# Mutating a minibinder against killer cell lectin-like receptor subfamily F member 1

Target: MCRQKWTCCRGKCYHFSQESKNFGDSRAFCNRMDSKLVKIEDEQQLNFIQSQITYYSWVGLSRQGTASVWTWEDNSQPLLEFDWEESSRGNCGSITASTMAAADCAKLMHIVCEKRLSCLST

Starting binder: MLSEEEKRKLKRENSIALLKELKAEGKDLDGQEMKKLFRPAFYRFLMENGLDDEFTAEDFDMTEEEYEELKEEVKAEMQ

Here is the predicted structure of the unmutated complex.
Amino acid sequence: MCRQKWTCCRGKCYHFSQESKNFGDSRAFCNRMDSKLVKIEDEQQLNFIQSQITYYSWVGLSRQGTASVWTWEDNSQPLLEFDWEESSRGNCGSITASTMAAADCAKLMHIVCEKRLSCLST
Amino acid sequence: MLSEEEKRKLKRENSIALLKELKAEGKDLDGQEMKKLFRPAFYRFLMENGLDDEFTAEDFDMTEEEYEELKEEVKAEMQ
Repeated sequence: MCRQKWTCCRGKCYHFSQESKNFGDSRAFCNRMDSKLVKIEDEQQLNFIQSQITYYSWVGLSRQGTASVWTWEDNSQPLLEFDWEESSRGNCGSITASTMAAADCAKLMHIVCEKRLSCLST
Repeated sequence: MLSEEEKRKLKRENSIALLKELKAEGKDLDGQEMKKLFRPAFYRFLMENGLDDEFTAEDFDMTEEEYEELKEEVKAEMQ
């Protein structure tokens, strides 16, 4: 198959995969492309990502139990206040075209990877 | 004639609509189950709107053989 497709916006590049994988396999998928599950830091980034997806897609957000705080892969906490779907049974964070959703980390979902523009293959 | 952007928008709108419908029915399908439901539902939508000739097997990320099987399956279900 051809190389993976990257869509770049405001200094970051994103890969939107419709391969269905659990959270851990999705992290590994992004890592193999020298990228990470996306970290959503501002509303412009959020709006862009949501305009590109159709189904629940993993982002780099997780927690250590329903009573624990959500953290990004870099251990920071979200600064943006997300519109969460009322389903709250899971410890891994996913996103739809309109909401964030807590999900069972074993569930098979789409994937959003990100990397910095300067990190695209040369 | 539909552009690639118009095809993408139709796929997106129909995928979102299907997800919303399933949620309203209390169904919580994973991505593989969603794909299995989406393909026939979307092909049915295309037939009902006279758009099926605008799309190809590649548009469905399917082989020609798989796409022909999908078409036959949907047509049989519409009987």

All structures and outcomes here are computed predictions, untested by experiment.

## Round 1: Leu19

The starting binder is the first template, the design to beat. Its Leu19, in helix 1, rests against the target's Tyr55 and Tyr56. Would glutamate in place of Leu19 be a gain or a loss for predicted binding?

Result: A large predicted gain, and this becomes the template. The binder shifts, and Glu19 hydrogen-bonds to the target's Thr96 and Ser98, whose hydroxyls probably suit a carboxylate better than a hydrocarbon.

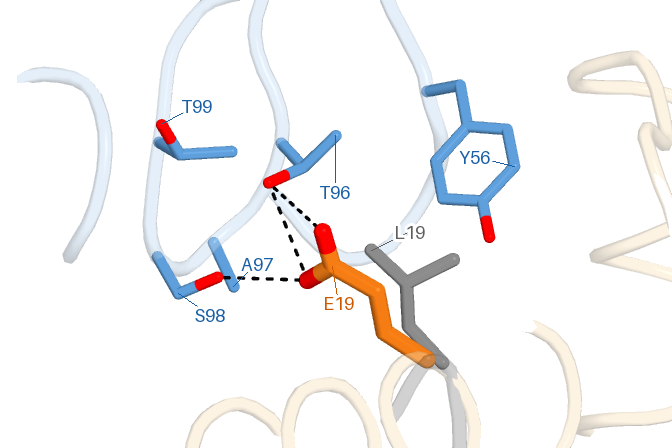
Glutamate (orange) in place of Leu19 (gray, overlaid on the new pose), with target Tyr56, Thr96 and Ser98 (blue). Dashes in these pictures mark polar contacts in a single prediction; the text counts only contacts that most of the models share.

## Round 2: Arg12 and Lys35

Binder Arg12 hydrogen-bonds to the target's Gln50 and Ala97 backbone, and Lys35 to its Gln18 backbone. Is a variant with asparagine in place of Arg12 and leucine in place of Lys35 expected to bind less well than the template?

Result: Yes, much weaker binding is predicted. No reliable pose emerges. Asparagine may be too short to span arginine's partners, though either mutation could be responsible.

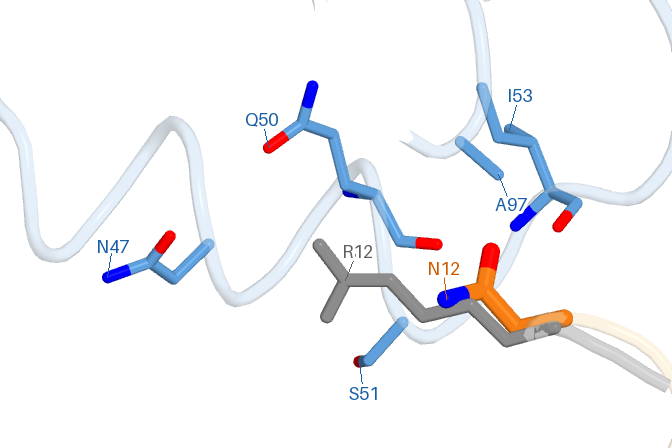
Asparagine in place of Arg12, overlaid on the template's pose near target Gln50 and Ala97.

## Round 3: Lys35

Lys35, in binder helix 2, also leans on the target's Tyr55 and His110. Would methionine in place of Lys35 tighten or loosen the modelled grip?

Result: Neither, likely, so the template stays. Met35 keeps only the Tyr55 contact, suggesting that lysine's charge and hydrogen bond are dispensable.

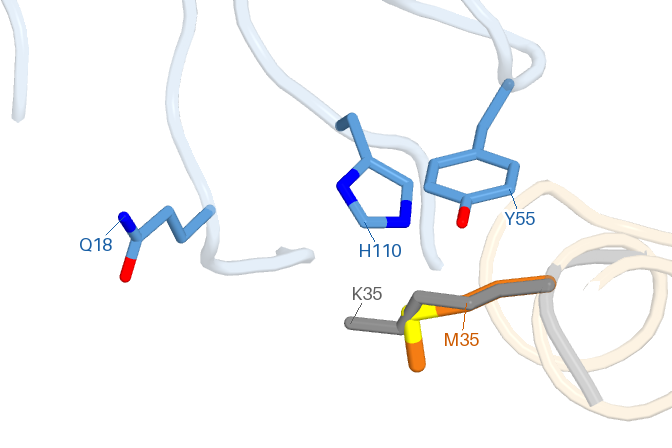
Methionine in place of Lys35, with target Gln18, Tyr55 and His110.

## Round 4: Arg8 and Asp61

Binder Arg8 touches the target's Gln52, and loop residue Asp61 hydrogen-bonds to its Gln18. Would methionine in place of Arg8, with alanine in place of Asp61, be a gain or a loss?

Result: A predicted loss. Met8 still touches Gln52, but Ala61 hardly reaches Gln18, and binder Lys35 loses its bond there. The weakened Gln18 contact may explain it, though neither mutation is tried alone.

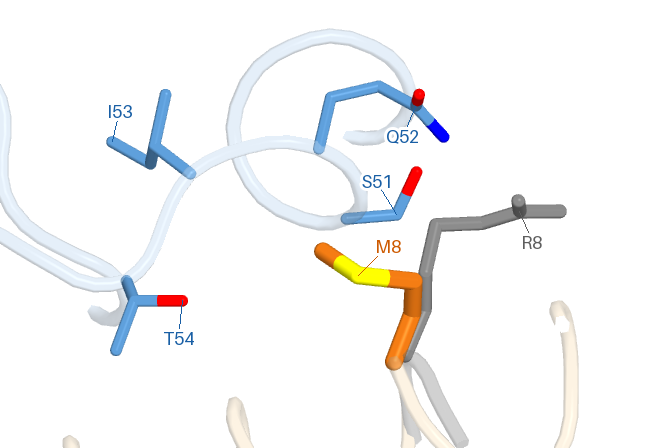
Methionine in place of Arg8, near target Gln52.

## Round 5: Gln32

Gln32, in binder helix 2, lies against the target's Leu108. Is a variant with lysine in place of Gln32 expected to bind less well than the template?

Result: No, comparable binding is predicted, and the template stays. Lys32 also lies against Leu108 and adds a backbone-to-backbone hydrogen bond, so the side chain's tip probably matters little.

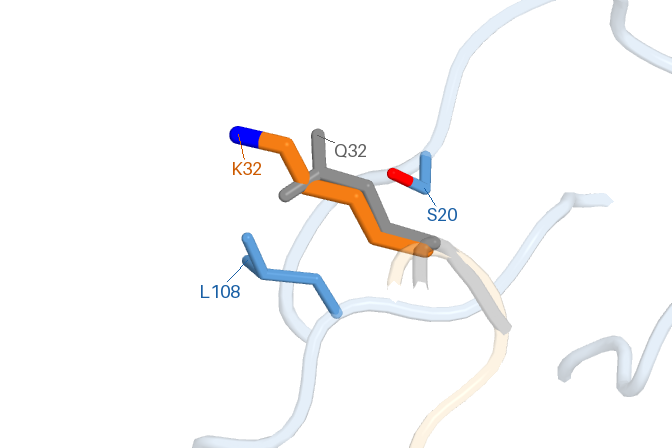
Lysine in place of Gln32, with target Ser20 and Leu108.

## Round 6: Asp28

Binder loop residue Asp28 holds the target's Lys107 through a salt bridge and a backbone hydrogen bond. Would threonine in place of Asp28 tighten or loosen the modelled grip?

Result: Loosen it greatly. Thr28 finds no lasting partner, presumably because it lacks the negative charge that attracts lysine.

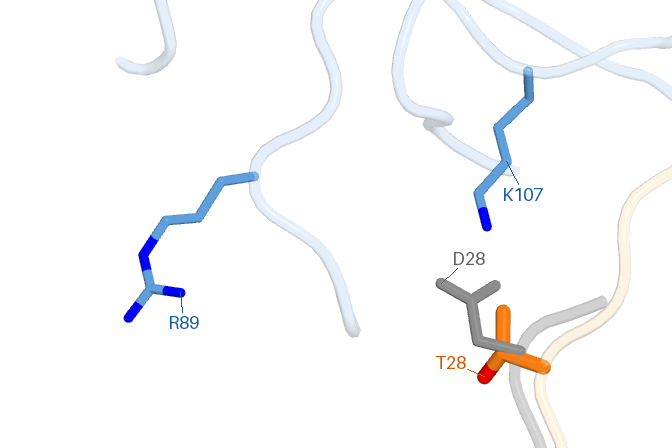
Threonine in place of Asp28, with target Arg89 and Lys107.

## Round 7: Asp28 and Asp30

Near the Asp28 salt bridge, binder Asp30 nestles against the target's Lys107 and Leu108. Would glutamate in place of Asp28, with tryptophan in place of Asp30, be a gain or a loss?

Result: A large predicted loss, with no dependable pose. Position 28 keeps its charge, so glutamate's extra length, tryptophan's bulk or both may disturb the loop.

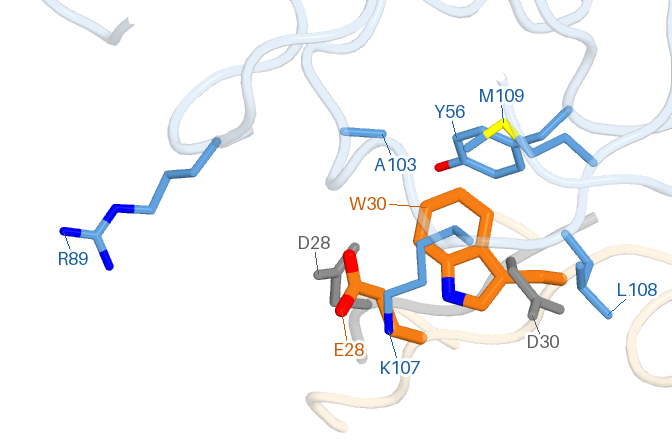
Glutamate and tryptophan in place of Asp28 and Asp30, near target Lys107 and Leu108.

## Round 8: Asp28

The template's Asp28 pairs with the target's Lys107. Is a variant with tryptophan in place of Asp28 expected to bind less well?

Result: Yes, weaker binding is predicted. Trp28 settles against the target's Glu85 and Arg89, which apparently compensates only partly for the lost salt bridge.

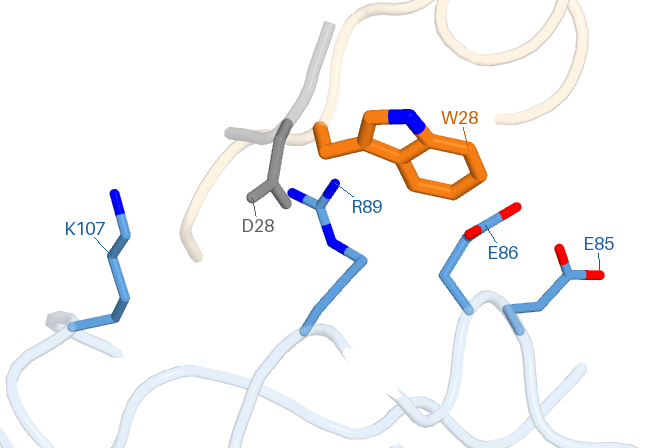
Tryptophan in place of Asp28, with target Glu85, Arg89 and Lys107.

## Round 9: Gly31

Gly31, in binder helix 2, hydrogen-bonds backbone to backbone with the target's Leu108. Would tyrosine in place of Gly31 tighten or loosen the modelled grip?

Result: Loosen it greatly, leaving no credible pose. Backbones this close probably leave no room for an aromatic ring.

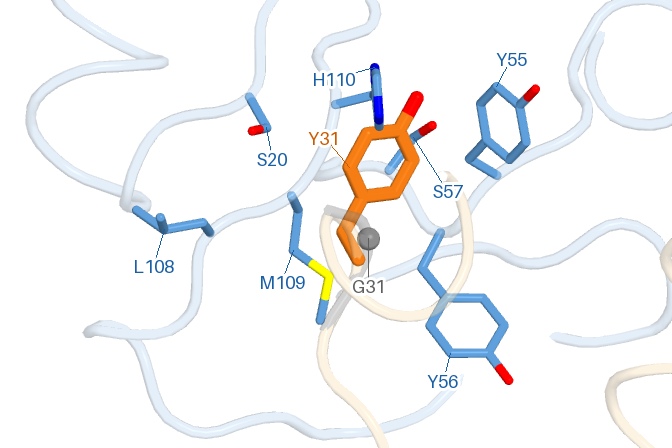
Tyrosine in place of Gly31, overlaid on the template's pose near target Tyr55 and Leu108.

## Round 10: Glu19

Binder Glu19 hydrogen-bonds to the target's Thr96 and Ser98. Would lysine in place of Glu19 be a gain or a loss?

Result: A large predicted loss. The binder docks differently, with Lys19 forming salt bridges to the target's Asp83 and Glu86. These apparently cannot make up for abandoning the earlier fit.

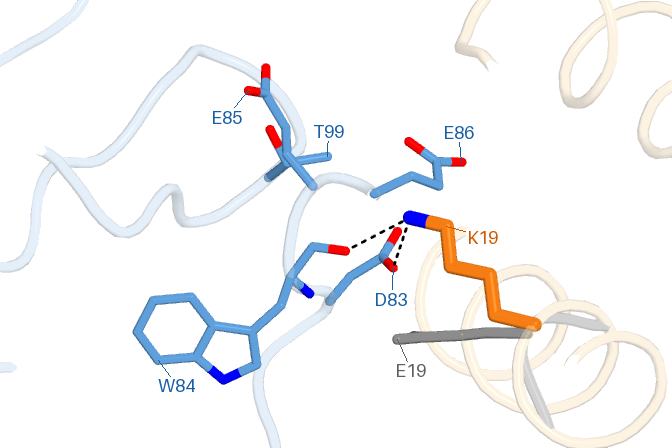
Lysine in place of Glu19, with the old binder overlaid on the new pose near target Asp83 and Glu86.

## Round 11: Asp28

Leucine resembles aspartate in shape but lacks the charge that binder Asp28 offers the target's Lys107. Is a variant with leucine in place of Asp28 expected to bind less well than the template?

Result: Yes, much weaker binding is predicted. Leu28 only grazes the target's Arg89. Binder Asp30 takes over the Lys107 salt bridge, but it and Gly31 lose hold of Leu108, suggesting that Asp28 helps position the loop.

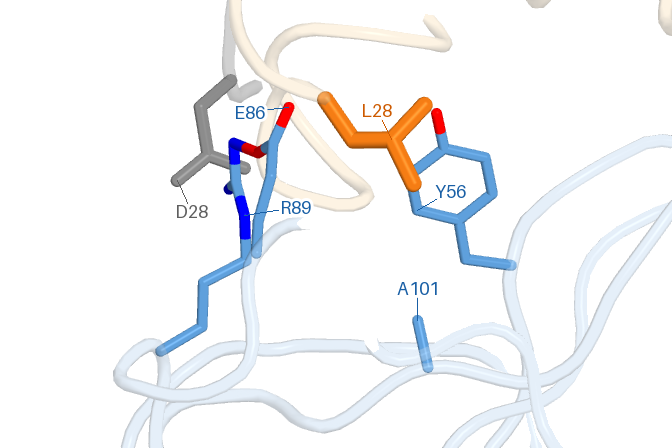
Leucine in place of Asp28, with the old binder overlaid on the new pose near target Arg89.

## Round 12: Arg12 and Asp28

Binder Arg12 spans the target's Gln50 and Ala97, while Asp28 holds its Lys107. Would histidine in place of Arg12 and asparagine in place of Asp28 tighten or loosen the modelled grip?

Result: Loosen it greatly. His12 bonds to the Gln50 backbone but no longer to Ala97, and Asn28 turns to the target's Glu86 and Arg89. Both mutations give up a charge, and either may contribute.

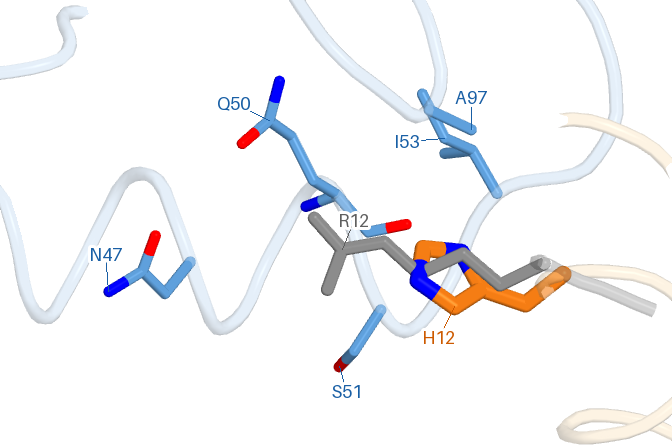
Histidine in place of Arg12, with target Gln50, Ser51 and Ala97.

## Round 13: Lys23 and Lys35

Binder Lys23 forms a salt bridge with the target's Glu85, and Lys35 contacts its Gln18, Tyr55 and His110. Would tyrosine in place of Lys23, with alanine in place of Lys35, be a gain or a loss?

Result: A predicted loss. Tyr23 makes no stable contact, and Ala35 keeps only Tyr55. Since methionine is tolerated at 35, the missing salt bridge or alanine's small size may be the cause.

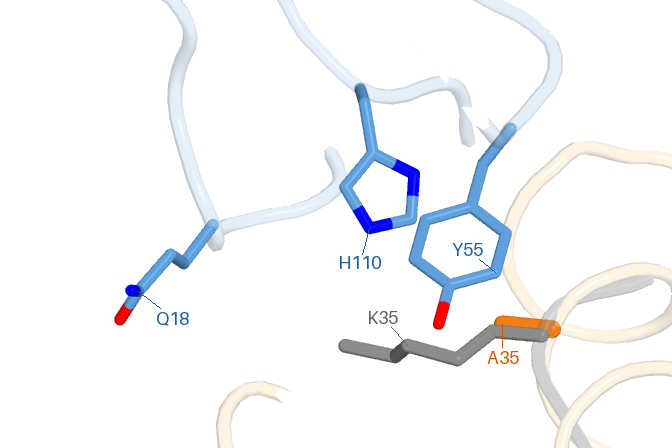
Alanine in place of Lys35, with target Gln18, Tyr55 and His110.

## Round 14: Asp30 and Lys35

Binder Asp30 touches the target's Lys107 and Leu108, and Lys35 its Tyr55 and His110. Is a variant with glutamate in place of Asp30 and leucine in place of Lys35 expected to bind less well than the template?

Result: Yes, much weaker binding is predicted. No convincing pose appears, as with Leu35 in round 2. Branched leucine may fit poorly, but Glu30 could equally be the problem.

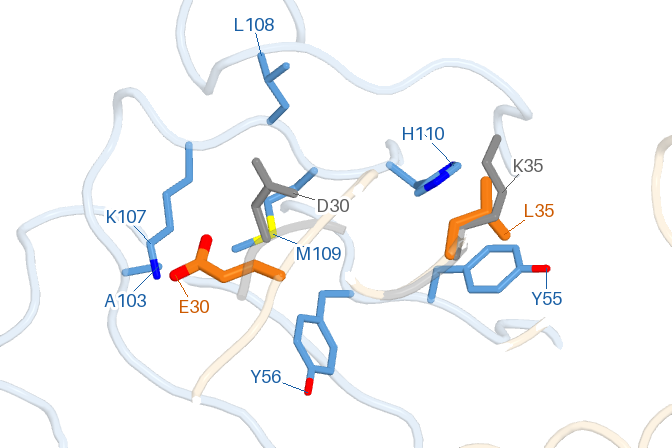
Glutamate and leucine in place of Asp30 and Lys35, overlaid on the template's pose near target Tyr55 and Leu108.

## Round 15: Arg12

From helix 1, binder Arg12 hydrogen-bonds to the target's Gln50 and Ala97. Would leucine in place of Arg12 tighten or loosen the modelled grip?

Result: Loosen it greatly. Leu12 touches the target's Ser51 and Ala97 without hydrogen bonding, and binder Ile16 leaves the target's Ser98. This site seems to need arginine's reach and polar tip.

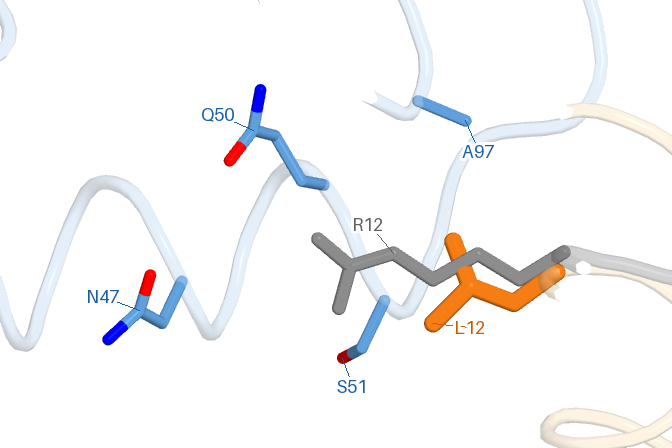
Leucine in place of Arg12, with target Gln50, Ser51 and Ala97.

## Round 16: Met34

Met34, in binder helix 2, rests on the target's Tyr55 and Tyr56. Would tryptophan in place of Met34 be a gain or a loss?

Result: A predicted loss. Trp34 meets both tyrosines, but binder Ser15 loses the target's Thr54, and Arg12 no longer lies against Gln50. The bulky ring may nudge helix 1 away.

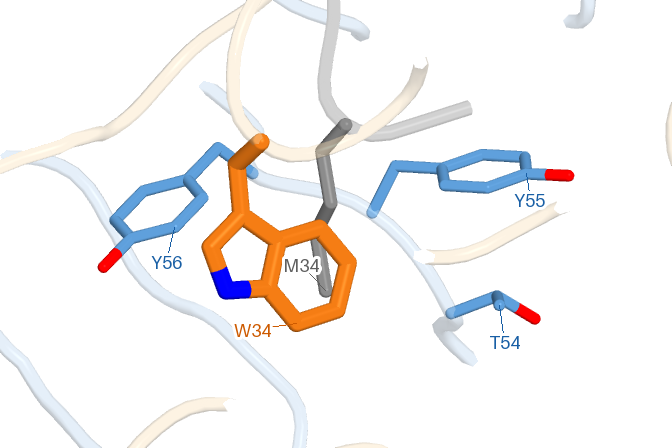
Tryptophan in place of Met34, with target Thr54, Tyr55 and Tyr56.

## Round 17: Leu29 and Met34

Binder loop residue Leu29 just brushes the target's Tyr56 and Lys107, while Met34 rests on its Tyr55 and Tyr56. Is a variant with isoleucine in place of Leu29 and glutamine in place of Met34 expected to bind less well than the template?

Result: No, better binding is predicted, and both mutations enter the template. Ile29 remains peripheral, while Gln34 keeps both tyrosine contacts and hydrogen-bonds to the Tyr56 backbone. That bond is a plausible reason, though neither mutation is tested separately.

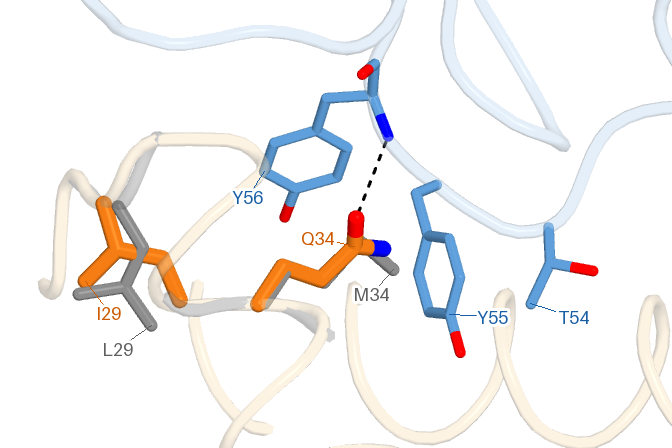
Isoleucine and glutamine in place of Leu29 and Met34, with target Tyr55 and Tyr56.

## Round 18: Gln34

Binder Gln34 lies against the target's Tyr55 and Tyr56, bonding to the latter's backbone. Would arginine in place of Gln34 tighten or loosen the modelled grip?

Result: Loosen it greatly, with no trustworthy pose. Arginine may be too long, or its charge too costly to bury beside the tyrosines.

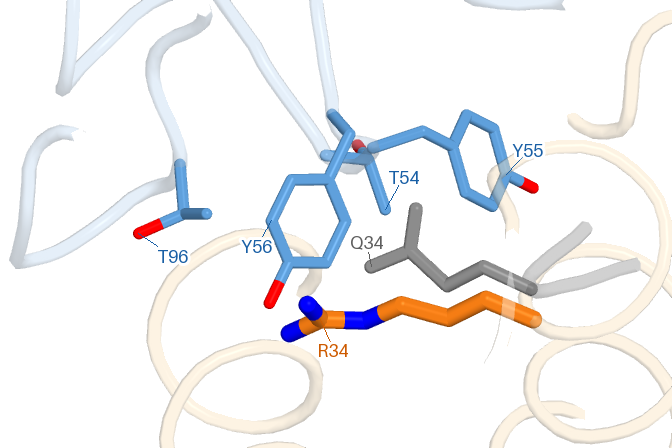
Arginine in place of Gln34, with target Tyr55, Tyr56 and Thr96.

## Round 19: Asp30 and Gln34

Binder Asp30 now hydrogen-bonds to the target's Leu108 backbone, and Gln34 to its Tyr56 backbone. Would methionine in place of Asp30, with leucine in place of Gln34, be a gain or a loss?

Result: A large predicted loss, without a reliable pose. Both mutations remove polar groups, which may matter, but their effects cannot be separated.

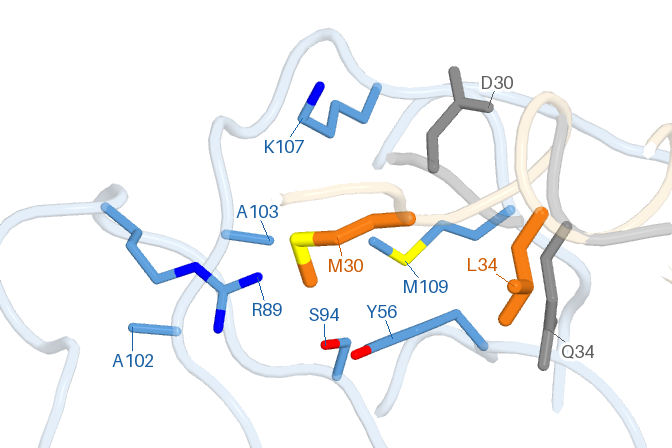
Methionine and leucine in place of Asp30 and Gln34, near target Tyr56 and Lys107.

## What does this target want from a binder?

The best design comes from round 17. It carries Glu19, Ile29 and Gln34 and is predicted to bind far better than the start.

Final binder: MLSEEEKRKLKRENSIALEKELKAEGKDIDGQEQKKLFRPAFYRFLMENGLDDEFTAEDFDMTEEEYEELKEEVKAEMQ

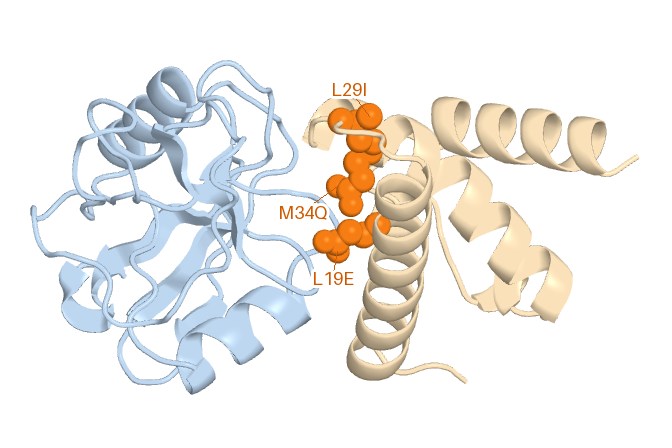
The final complex, with the target pale blue, the binder pale orange and mutated side chains as orange spheres.

On binder helix 1, the predictions favor arginine at 12, spanning the target's Gln50 and Ala97, and glutamate at 19, bonding to its Thr96 and Ser98. In the binder's loop, they favor aspartate at 28 for the target's Lys107 and, less certainly, aspartate at 30 for its Leu108. On helix 2, they favor glycine at 31 against Leu108 and a slender, uncharged side chain at 34 against the target's Tyr55 and Tyr56, with glutamine, accompanied by Ile29, faring best. Binder position 32 tolerates lysine, and 35 methionine.

The predictions argue against a positive charge at 19, shorter side chains at 12, uncharged ones at 28, and bulk at 31 or 34.